# Mutating a minibinder against TsaE

The target was the tRNA threonylcarbamoyladenosine biosynthesis protein TsaE, from the Terrabacteria group.

Target sequence: MDGAGGRRADRRRGAGRGRGGGRPHHARAAGRRGEPLTIRTHNEAETLRVGRVLGSRLRTGDLVALTGELGTGKTVLARGIAAGAGAGGYMASPTFTLVREYSGPVPIYHVDLFRLDPSEAADLGLEEVLERGITVIEWAEKAPFLLRPPMLRVTMLFADGPDERVLHLEAAGEGPAAAVTALAVVGVETD

Starting binder, 63 residues: SRRELIMERAKALLKPLYRFMKEDGVDDITVDQLMEEVQRQMSYVTFTDDEIAELREFAASLI

This is the structural model for those sequences.
């Protein structure tokens, strides 16, 4: 943000009234949104690196909702995010990834809803998990009742090359917005 | 408690894992197979002997 127009500095504005009006803490925590970002990756290693950059800025309570067709690389991105958030070791996918918890600076949960129906997903009790650590959900559209800020939504699409992908990122909340900003600054134009 | 949440989640995983095995055509699904897969899903958890016995009893009730 360039504040050439003035005010941007930090100060701001006429702070003529002294305080917030309604719900100060909760509204502020949920209100920040980052600029949407679209990026392209050219191979699996780049998708994994994108995940690591995103994960490095996430914090307790942050949700990552991954959507996209089968084979677009949601699992690769989820592994990158877990690694960037500090999950111990590089994780291989199990045969049936349903819910996996990893140790890290905070707990990290990787959830894949592909083969579950919504009632089975509800039975896993994931609402409690969302407040305890960082949660990454593949096929997140199957559990819309879980999707709330702070949240990073990533939509993955095939692109022109066989290994190329397009990622659309939308953030709400401080951690998700910081993750998108970090990715925009670091870039992914290698290779 | 954290152990209670872990046990509740393990039981909730056993149900769809049993269904996946049936859908995938596994004949003669056993408690041992279900226990192996739930342990794989929760590989960072070490269950106590009492917890394993409880999960095995629950798995047997699904079959």
């Amino acid at each position: 943000m360039d504040g050439a127009g003035g005010r941007r500095a930090d100060r701001r504005r006429g702070a003529g009234r002294g305080r917030g009006g309604g719900r100060p803490h909760h509204a502020r925590a949920a209100g920040r949104r980052g600029e949407p970002l679209t990026i392209r990756t050219h191979n699996e290693a780049e998708t994994l690196r994108v995940g690591r950059v995103l994960g490095s800025r996430l914090r307790t309570g942050d949700l990552v909702a991954l959507t996209g067709e089968l084979g677009t690389g949601k699992t690769v991105l989820a592994r990158g995010i877990a690694a960037g958030a500090g999950a111990g070791g590089y994780m291989a996918s199990p045969t049936f990834t349903l819910v996996r918890e990893y140790s890290g600076p905070v707990p990290i949960y990787h959830v894949d809803l592909f083969r579950l129906d919504p009632s089975e997903a509800a039975d896993l009790g994931l609402e409690e998990v969302l407040e305890r650590g960082i949660t990454v959900i593949e096929w997140a559209e199957k559990a819309p009742f879980l999707l709330r800020p702070p949240m990073l939504r990533v939509t993955m699409l095939f692109a022109d090359g066989p290994d190329e992908r397009v990622l659309h990122l939308e953030a709400a909340g401080e951690g998700p917005a910081a993750a998108v900003t970090a990715l925009a600054v670091v870039g992914v134009e290698t290779d | 408690s954290r152990r209670e949440l872990i046990m509740e989640r393990a039981k909730a995983l056993l149900k769809p894992l049993y269904r996946f095995m049936k859908e995938d055509g596994v004949d003669d699904i056993t408690v041992d197979q279900l226990m192996e897969e739930v342990q794989r899903q929760m590989s960072y958890v070490t269950f106590t002997d009492d917890e394993i016995a409880e999960l095995r009893e629950f798995a047997a009730s699904l079959i």

All structures and binding outcomes here were predicted computationally, not measured.

## 1. Phe20Leu

The binder's Phe20, in helix 1, lay against the target's Phe96, Leu98 and Arg115, with a backbone hydrogen bond to Arg115. Per the model, Phe20Leu probably boosted affinity over the starting design. Leucine kept the same packing partners, though not the hydrogen bond, and the binder's Arg2 reached the target's Arg132. The smaller aliphatic side chain may have fitted this loop surface more easily. This candidate became the template, the design on which further mutations were made.

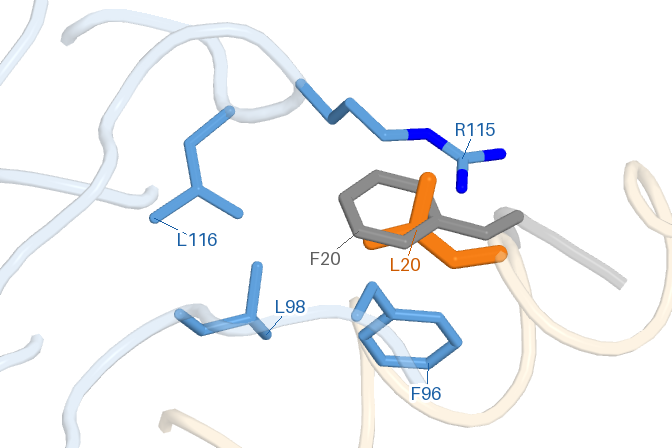
Phe20Leu, with the old side chain gray, the new one orange, and target Phe96, Leu98, Arg115 and Leu116 blue. The close-ups each come from a single predicted structure, whose polar contacts are dashed; only those that persist from model to model count as bonds in the text.

## 2. Pro16Val

Pro16, within binder helix 1, rested on the target's Leu116 and Glu120. Pro16Val raised predicted affinity by a large margin. Valine touched the same residues, but the binder shifted. Its Arg9, Ser43 and Tyr44 picked up target Gly125, Glu101 and Val129, respectively, while Arg2, Ala12 and Leu13 gave up some packing. Proline lacks the amide hydrogen a helix needs, so replacing it may have let helix 1 settle better. Val16 joined Leu20 in the template.

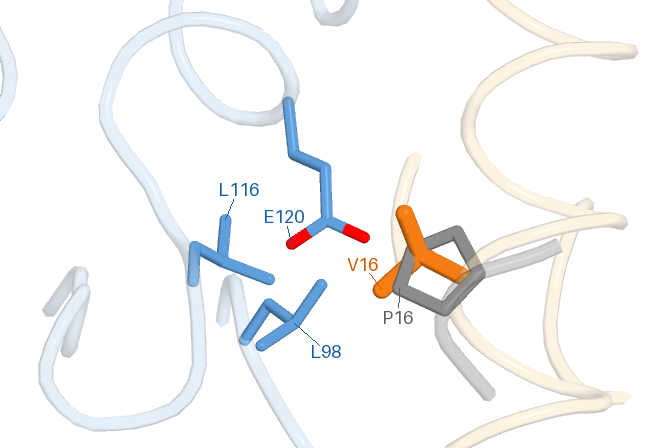
Pro16Val beside target Leu98, Leu116 and Glu120.

## 3. Met21Trp and Glu37Tyr

The binder's Met21 in helix 1 and Glu37 in helix 2 both leaned on the target's Phe96. The computed result for Met21Trp with Glu37Tyr was far weaker binding. Both rings left Phe96: Trp21 went to target Thr95, and Tyr37 to Thr97 and the Leu98 backbone. The binder's Gln41 lost its hydrogen bonds to the Phe96 and Leu98 backbone. The added bulk probably disturbed the hold on this loop, though neither mutation could be singled out.

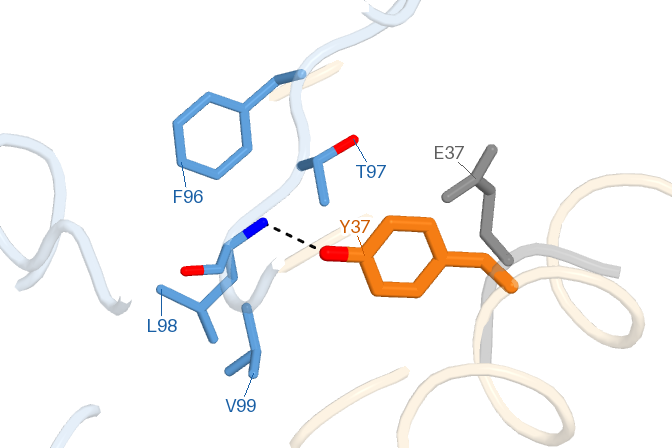
Glu37Tyr beside target Phe96, Thr97, Leu98 and Val99.

## 4. Gln41His

Gln41, in binder helix 2, hydrogen-bonded to the target backbone at Phe96, Leu98 and Val99 and touched Thr97. Judged against the template, the predicted effect of Gln41His was a reduction in binding. Histidine packed against Leu98 and Val99 but kept only the Leu98 hydrogen bond. A flexible amide that both donates and accepts likely matched this exposed backbone better than a rigid ring.

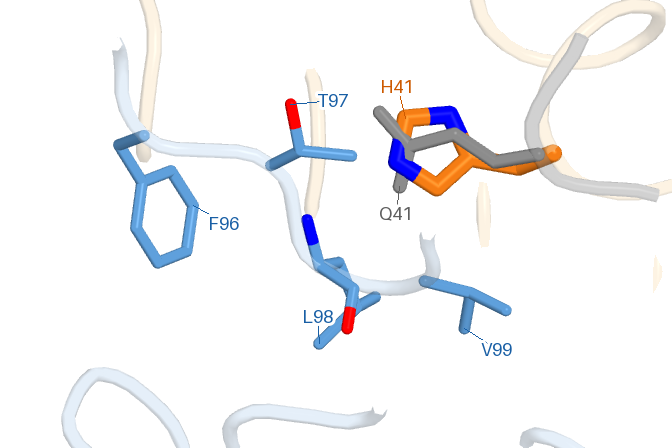
Gln41His beside target Phe96, Thr97, Leu98 and Val99.

## 5. Met21Gln and Glu23Asn

In binder helix 1, Met21 touched the target's Phe96 and Glu23 formed a salt bridge with its Arg115. Per the model, Met21Gln with Glu23Asn probably lowered affinity sharply. Neither new side chain stayed in contact with the target. A nonpolar contact and a charge pair had gone together, and either loss could have been responsible.

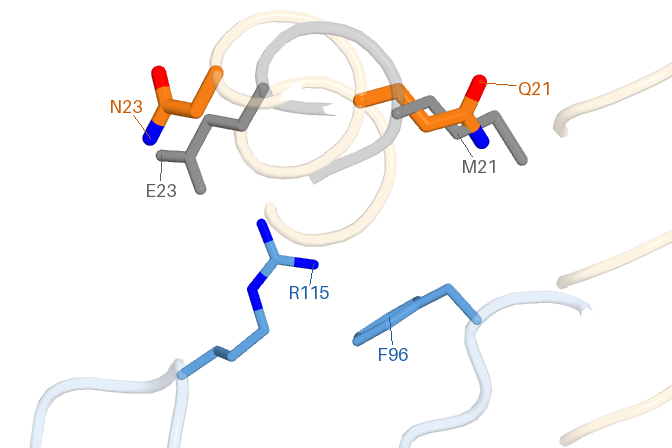
Met21Gln and Glu23Asn with target Phe96 and Arg115.

## 6. Ala12Met

Ala12, in binder helix 1, sat against the target's Asp123. Ala12Met greatly lowered predicted affinity. Methionine reached target Leu124 as well, but the binder's Met21 and Gln41 both lost their hold on target Phe96. My reading is that the longer side chain acted as a wedge, gaining contact locally while loosening it elsewhere.

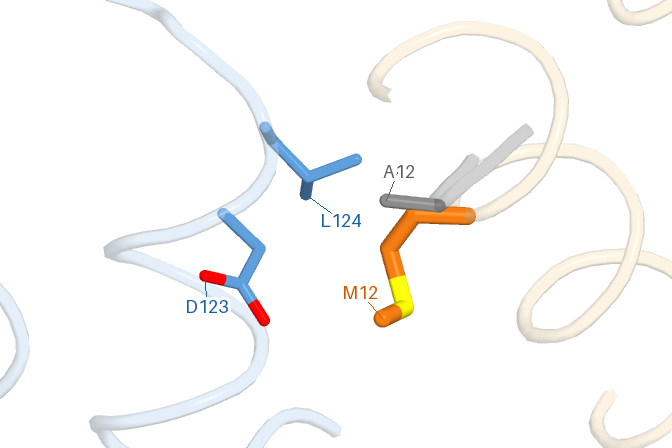
Ala12Met beside target Asp123 and Leu124.

## 7. Leu20Phe

In the template, the binder's Leu20 nestled among target Phe96, Leu98 and Arg115 and by now had a backbone hydrogen bond to Arg115. Binding was computed to be weaker with Leu20Phe. The restored ring kept that bond but traded target Leu98 for Leu116. This agreed with the first candidate and suggested that leucine's shape suited the site with either proline or valine at binder position 16.

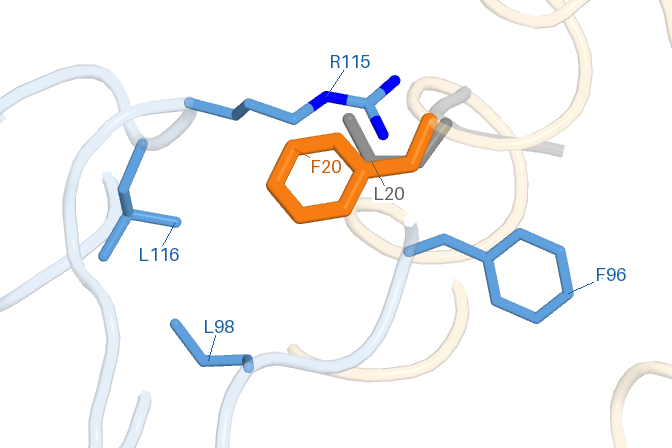
Leu20Phe among target Phe96, Leu98, Arg115 and Leu116.

## 8. Arg9Tyr

Arg9, in binder helix 1, lay along the target's Leu124 and Gly125 and paired with Glu128. The modelled effect of Arg9Tyr was a large reduction in binding. Tyrosine settled among target Leu98, Leu124 and Leu126, and the binder moved, pulling its Met21 off target Phe96. The new hydrophobic packing apparently could not make up for the lost salt bridge and altered pose.

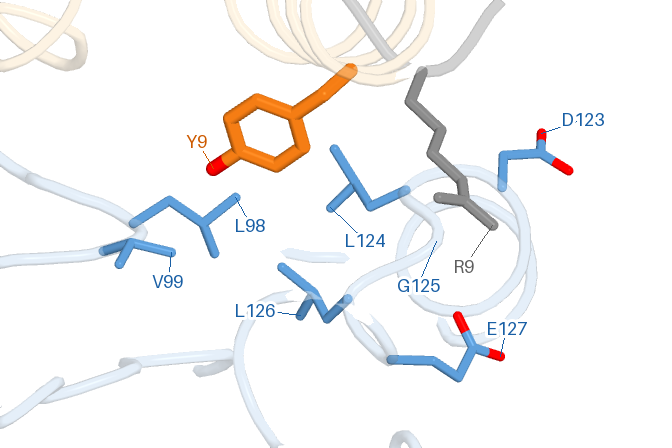
Arg9Tyr with target Leu98, Val99 and the stretch from Asp123 to Glu127.

## 9. Gln41Lys and Tyr44Trp

The binder's Gln41 held the target backbone at Phe96, Leu98 and Val99, while Tyr44, in the loop after helix 2, rested on target Glu128, Val129 and Arg132. Per the model, Gln41Lys with Tyr44Trp probably cut affinity steeply. Trp44 stayed on the same patch, hydrogen-bonding to Glu128, but Lys41 only grazed the target. The binder's Arg2 also lost its salt bridge to Glu128. Given the histidine result, I suspected the loss of glutamine's hydrogen bonds, although the pairing left that unproven.

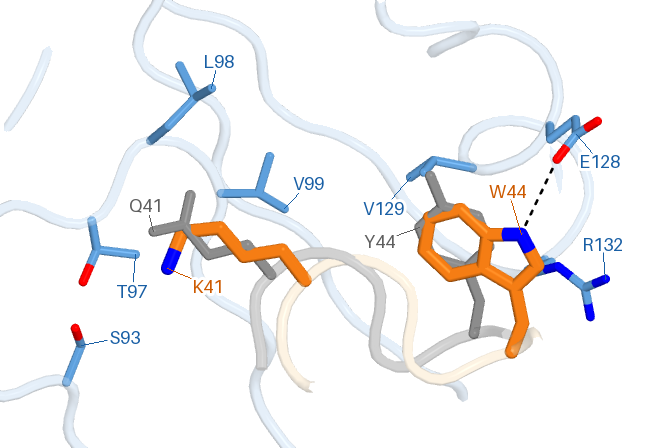
Gln41Lys and Tyr44Trp with target Ser93, Thr97 to Val99, Glu128, Val129 and Arg132.

## 10. Gln41Val and Tyr44Val

This candidate changed the same binder residues, Gln41 on the target backbone around Leu98 and Tyr44 on target Glu128, Val129 and Arg132. Together, Gln41Val and Tyr44Val lowered predicted affinity substantially. Val41 touched only target Val99 and Val44 only Arg132, and the binder's Leu20 came off target Phe96. Valine has no side-chain hydrogen bonds to offer and was probably too short at both sites.

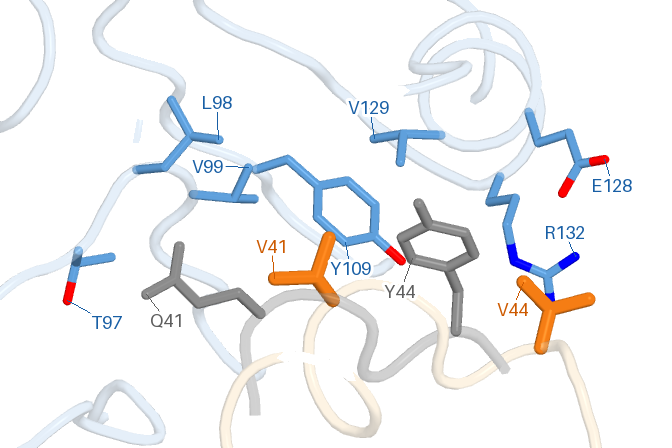
Gln41Val and Tyr44Val with target Thr97 to Val99, Tyr109, Glu128, Val129 and Arg132.

## 11. Asp24Thr

Asp24, in binder helix 1, hydrogen-bonded to the target's Thr95 and formed a salt bridge with Arg115. The calculation for Asp24Thr gave much weaker binding. Threonine merely brushed both partners, and the binder's Glu23 lost its own bridge to Arg115. The aspartate may have held that arginine where both acids could reach it.

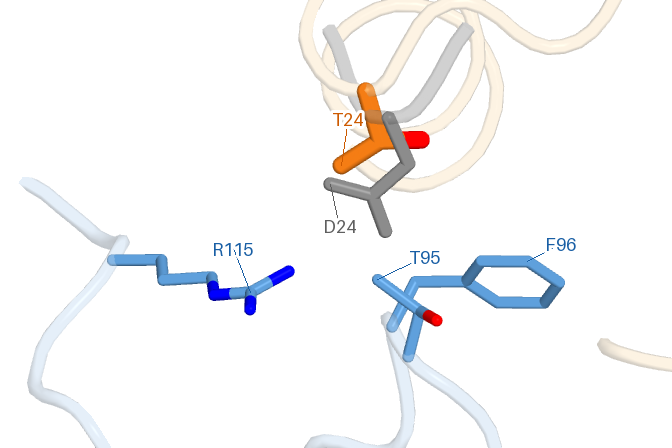
Asp24Thr beside target Thr95, Phe96 and Arg115.

## 12. Leu20Asp and Met21Tyr

The binder's Leu20 and Met21 both covered the target's Phe96, with Leu20 also meeting Leu98 and Arg115. Against the template, the predicted effect of Leu20Asp with Met21Tyr was a severe reduction in binding. The model could not place this binder reliably, so there were no contacts to interpret. Burying a carboxylate against nonpolar residues is generally costly, but the tyrosine could also have contributed.

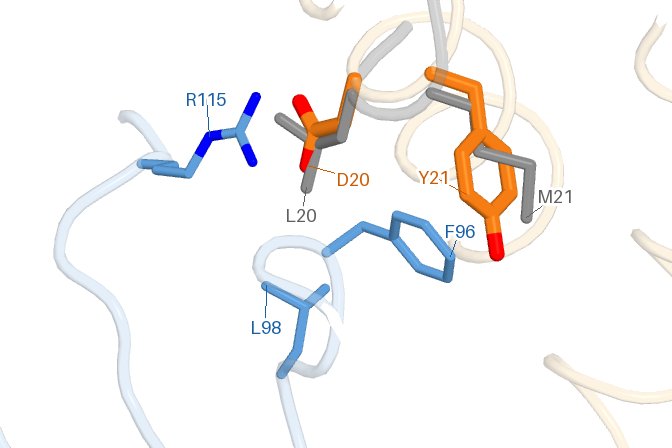
Leu20Asp and Met21Tyr laid onto the template's pose, with target Phe96, Leu98 and Arg115.

## 13. Arg19His

Arg19, in binder helix 1, formed a salt bridge with the target's Glu120 and a hydrogen bond to the Arg115 backbone. Per the model, Arg19His probably lowered affinity a great deal. Again the binder's placement was uncertain. Histidine is shorter and mostly neutral, so it presumably could not span those partners as arginine had.

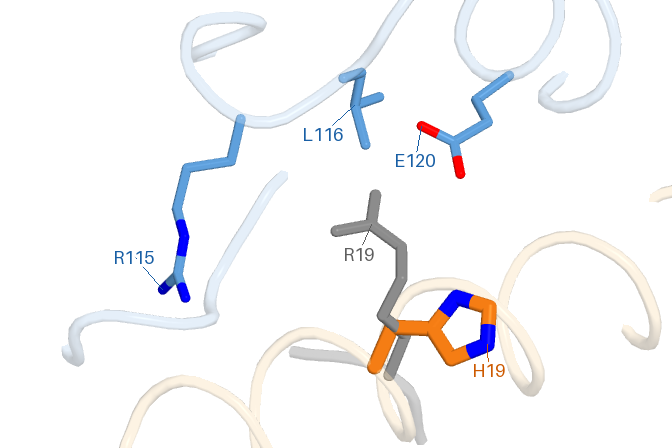
Arg19His with target Arg115, Leu116 and Glu120.

## 14. Ser43Thr and Tyr44Trp

In the binder's loop, Ser43 hydrogen-bonded to the target's Glu101, and Tyr44 lay on target Glu128, Val129 and Arg132. Ser43Thr with Tyr44Trp raised predicted affinity. Threonine kept the hydrogen bond and added packing against Glu101, while tryptophan retained tyrosine's partners and extended to target Val99. Both seemed to add surface without sacrificing existing interactions, though their shares could not be separated. The result also pointed toward Lys41 as the problem in candidate 9. Both mutations entered the template.

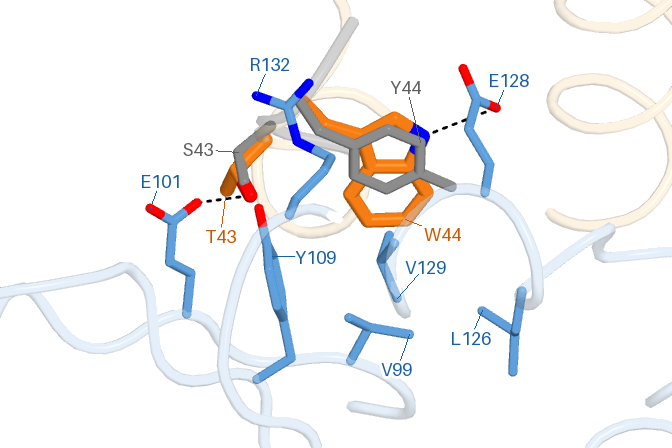
Ser43Thr and Tyr44Trp with target Val99, Glu101, Tyr109, Leu126, Glu128, Val129 and Arg132.

## 15. Leu20Asn and Thr43Ser

The binder's Leu20 touched target Phe96, Leu98 and Arg115, and its Thr43 engaged target Glu101. Computed binding was weaker for Leu20Asn with Thr43Ser. Serine preserved the Glu101 contacts, but asparagine no longer reached Leu98, and the binder's Gln41 lost its hydrogen bond to the target's Phe96 backbone. A polar group in leucine's place was the likelier cause, although neither mutation was tested alone.

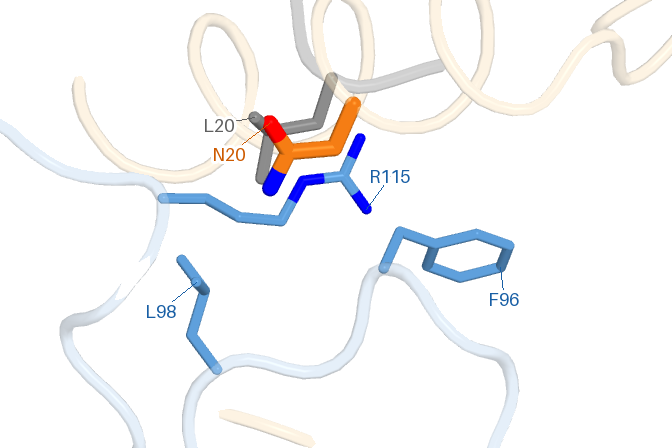
Leu20Asn among target Phe96, Leu98 and Arg115.

## 16. Ile6Arg

Ile6, early in binder helix 1, only skimmed the target's Glu128. The predicted effect of Ile6Arg was essentially neutral. Arginine found no lasting partner, and the binder's Arg2 lost its salt bridge to Glu128, suggesting that this edge of the interface mattered little. The template was kept.

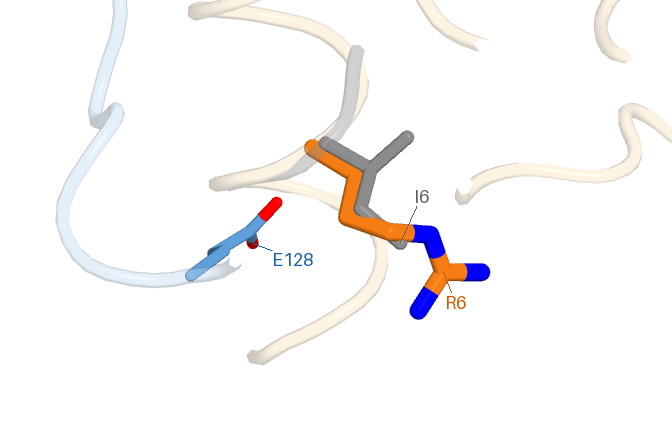
Ile6Arg near target Glu128.

## The final design

Candidate 14 was the best overall, carrying Pro16Val, Phe20Leu, Ser43Thr and Tyr44Trp. Its interface was modelled with confidence, and its predicted binding was far stronger than that of the starting design.

Final sequence: SRRELIMERAKALLKVLYRLMKEDGVDDITVDQLMEEVQRQMTWVTFTDDEIAELREFAASLI

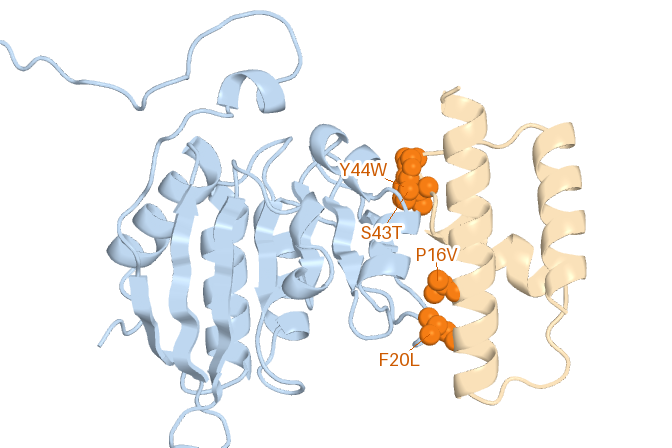
The final complex, with the target pale blue, the binder pale orange and side chains that differ from the start as orange spheres.

## What TsaE wants from a binder

The predictions favored aliphatic side chains of moderate size along binder helix 1: valine rather than proline at 16, against target Leu116 and Glu120, and leucine at 20, against Phe96, Leu98 and Arg115. Small Ala12 suited the close approach to target Asp123. Met21 stayed on target Phe96, although it was never changed alone.

Around that packing, they favored complementary charges: binder Arg9 for target Glu127 and Glu128, Arg19 for Glu120, and Asp24, supported by Glu23, for Arg115. In helix 2, glutamine at 41 suited the target backbone from Phe96 to Val99, and every candidate that replaced it fared worse. In the following loop, Thr43 and Trp44 were favored as a pair, with threonine on target Glu101 and tryptophan across Val99, Glu128, Val129 and Arg132.

The predictions argued against extra bulk at binder position 12, an aromatic ring at 9 or 20, and removing the charge at 19 or 24. Polar residues at 20, tested only alongside other mutations, also looked unfavorable. New contacts did not pay off when they came with a looser grip on the target's Phe96 loop.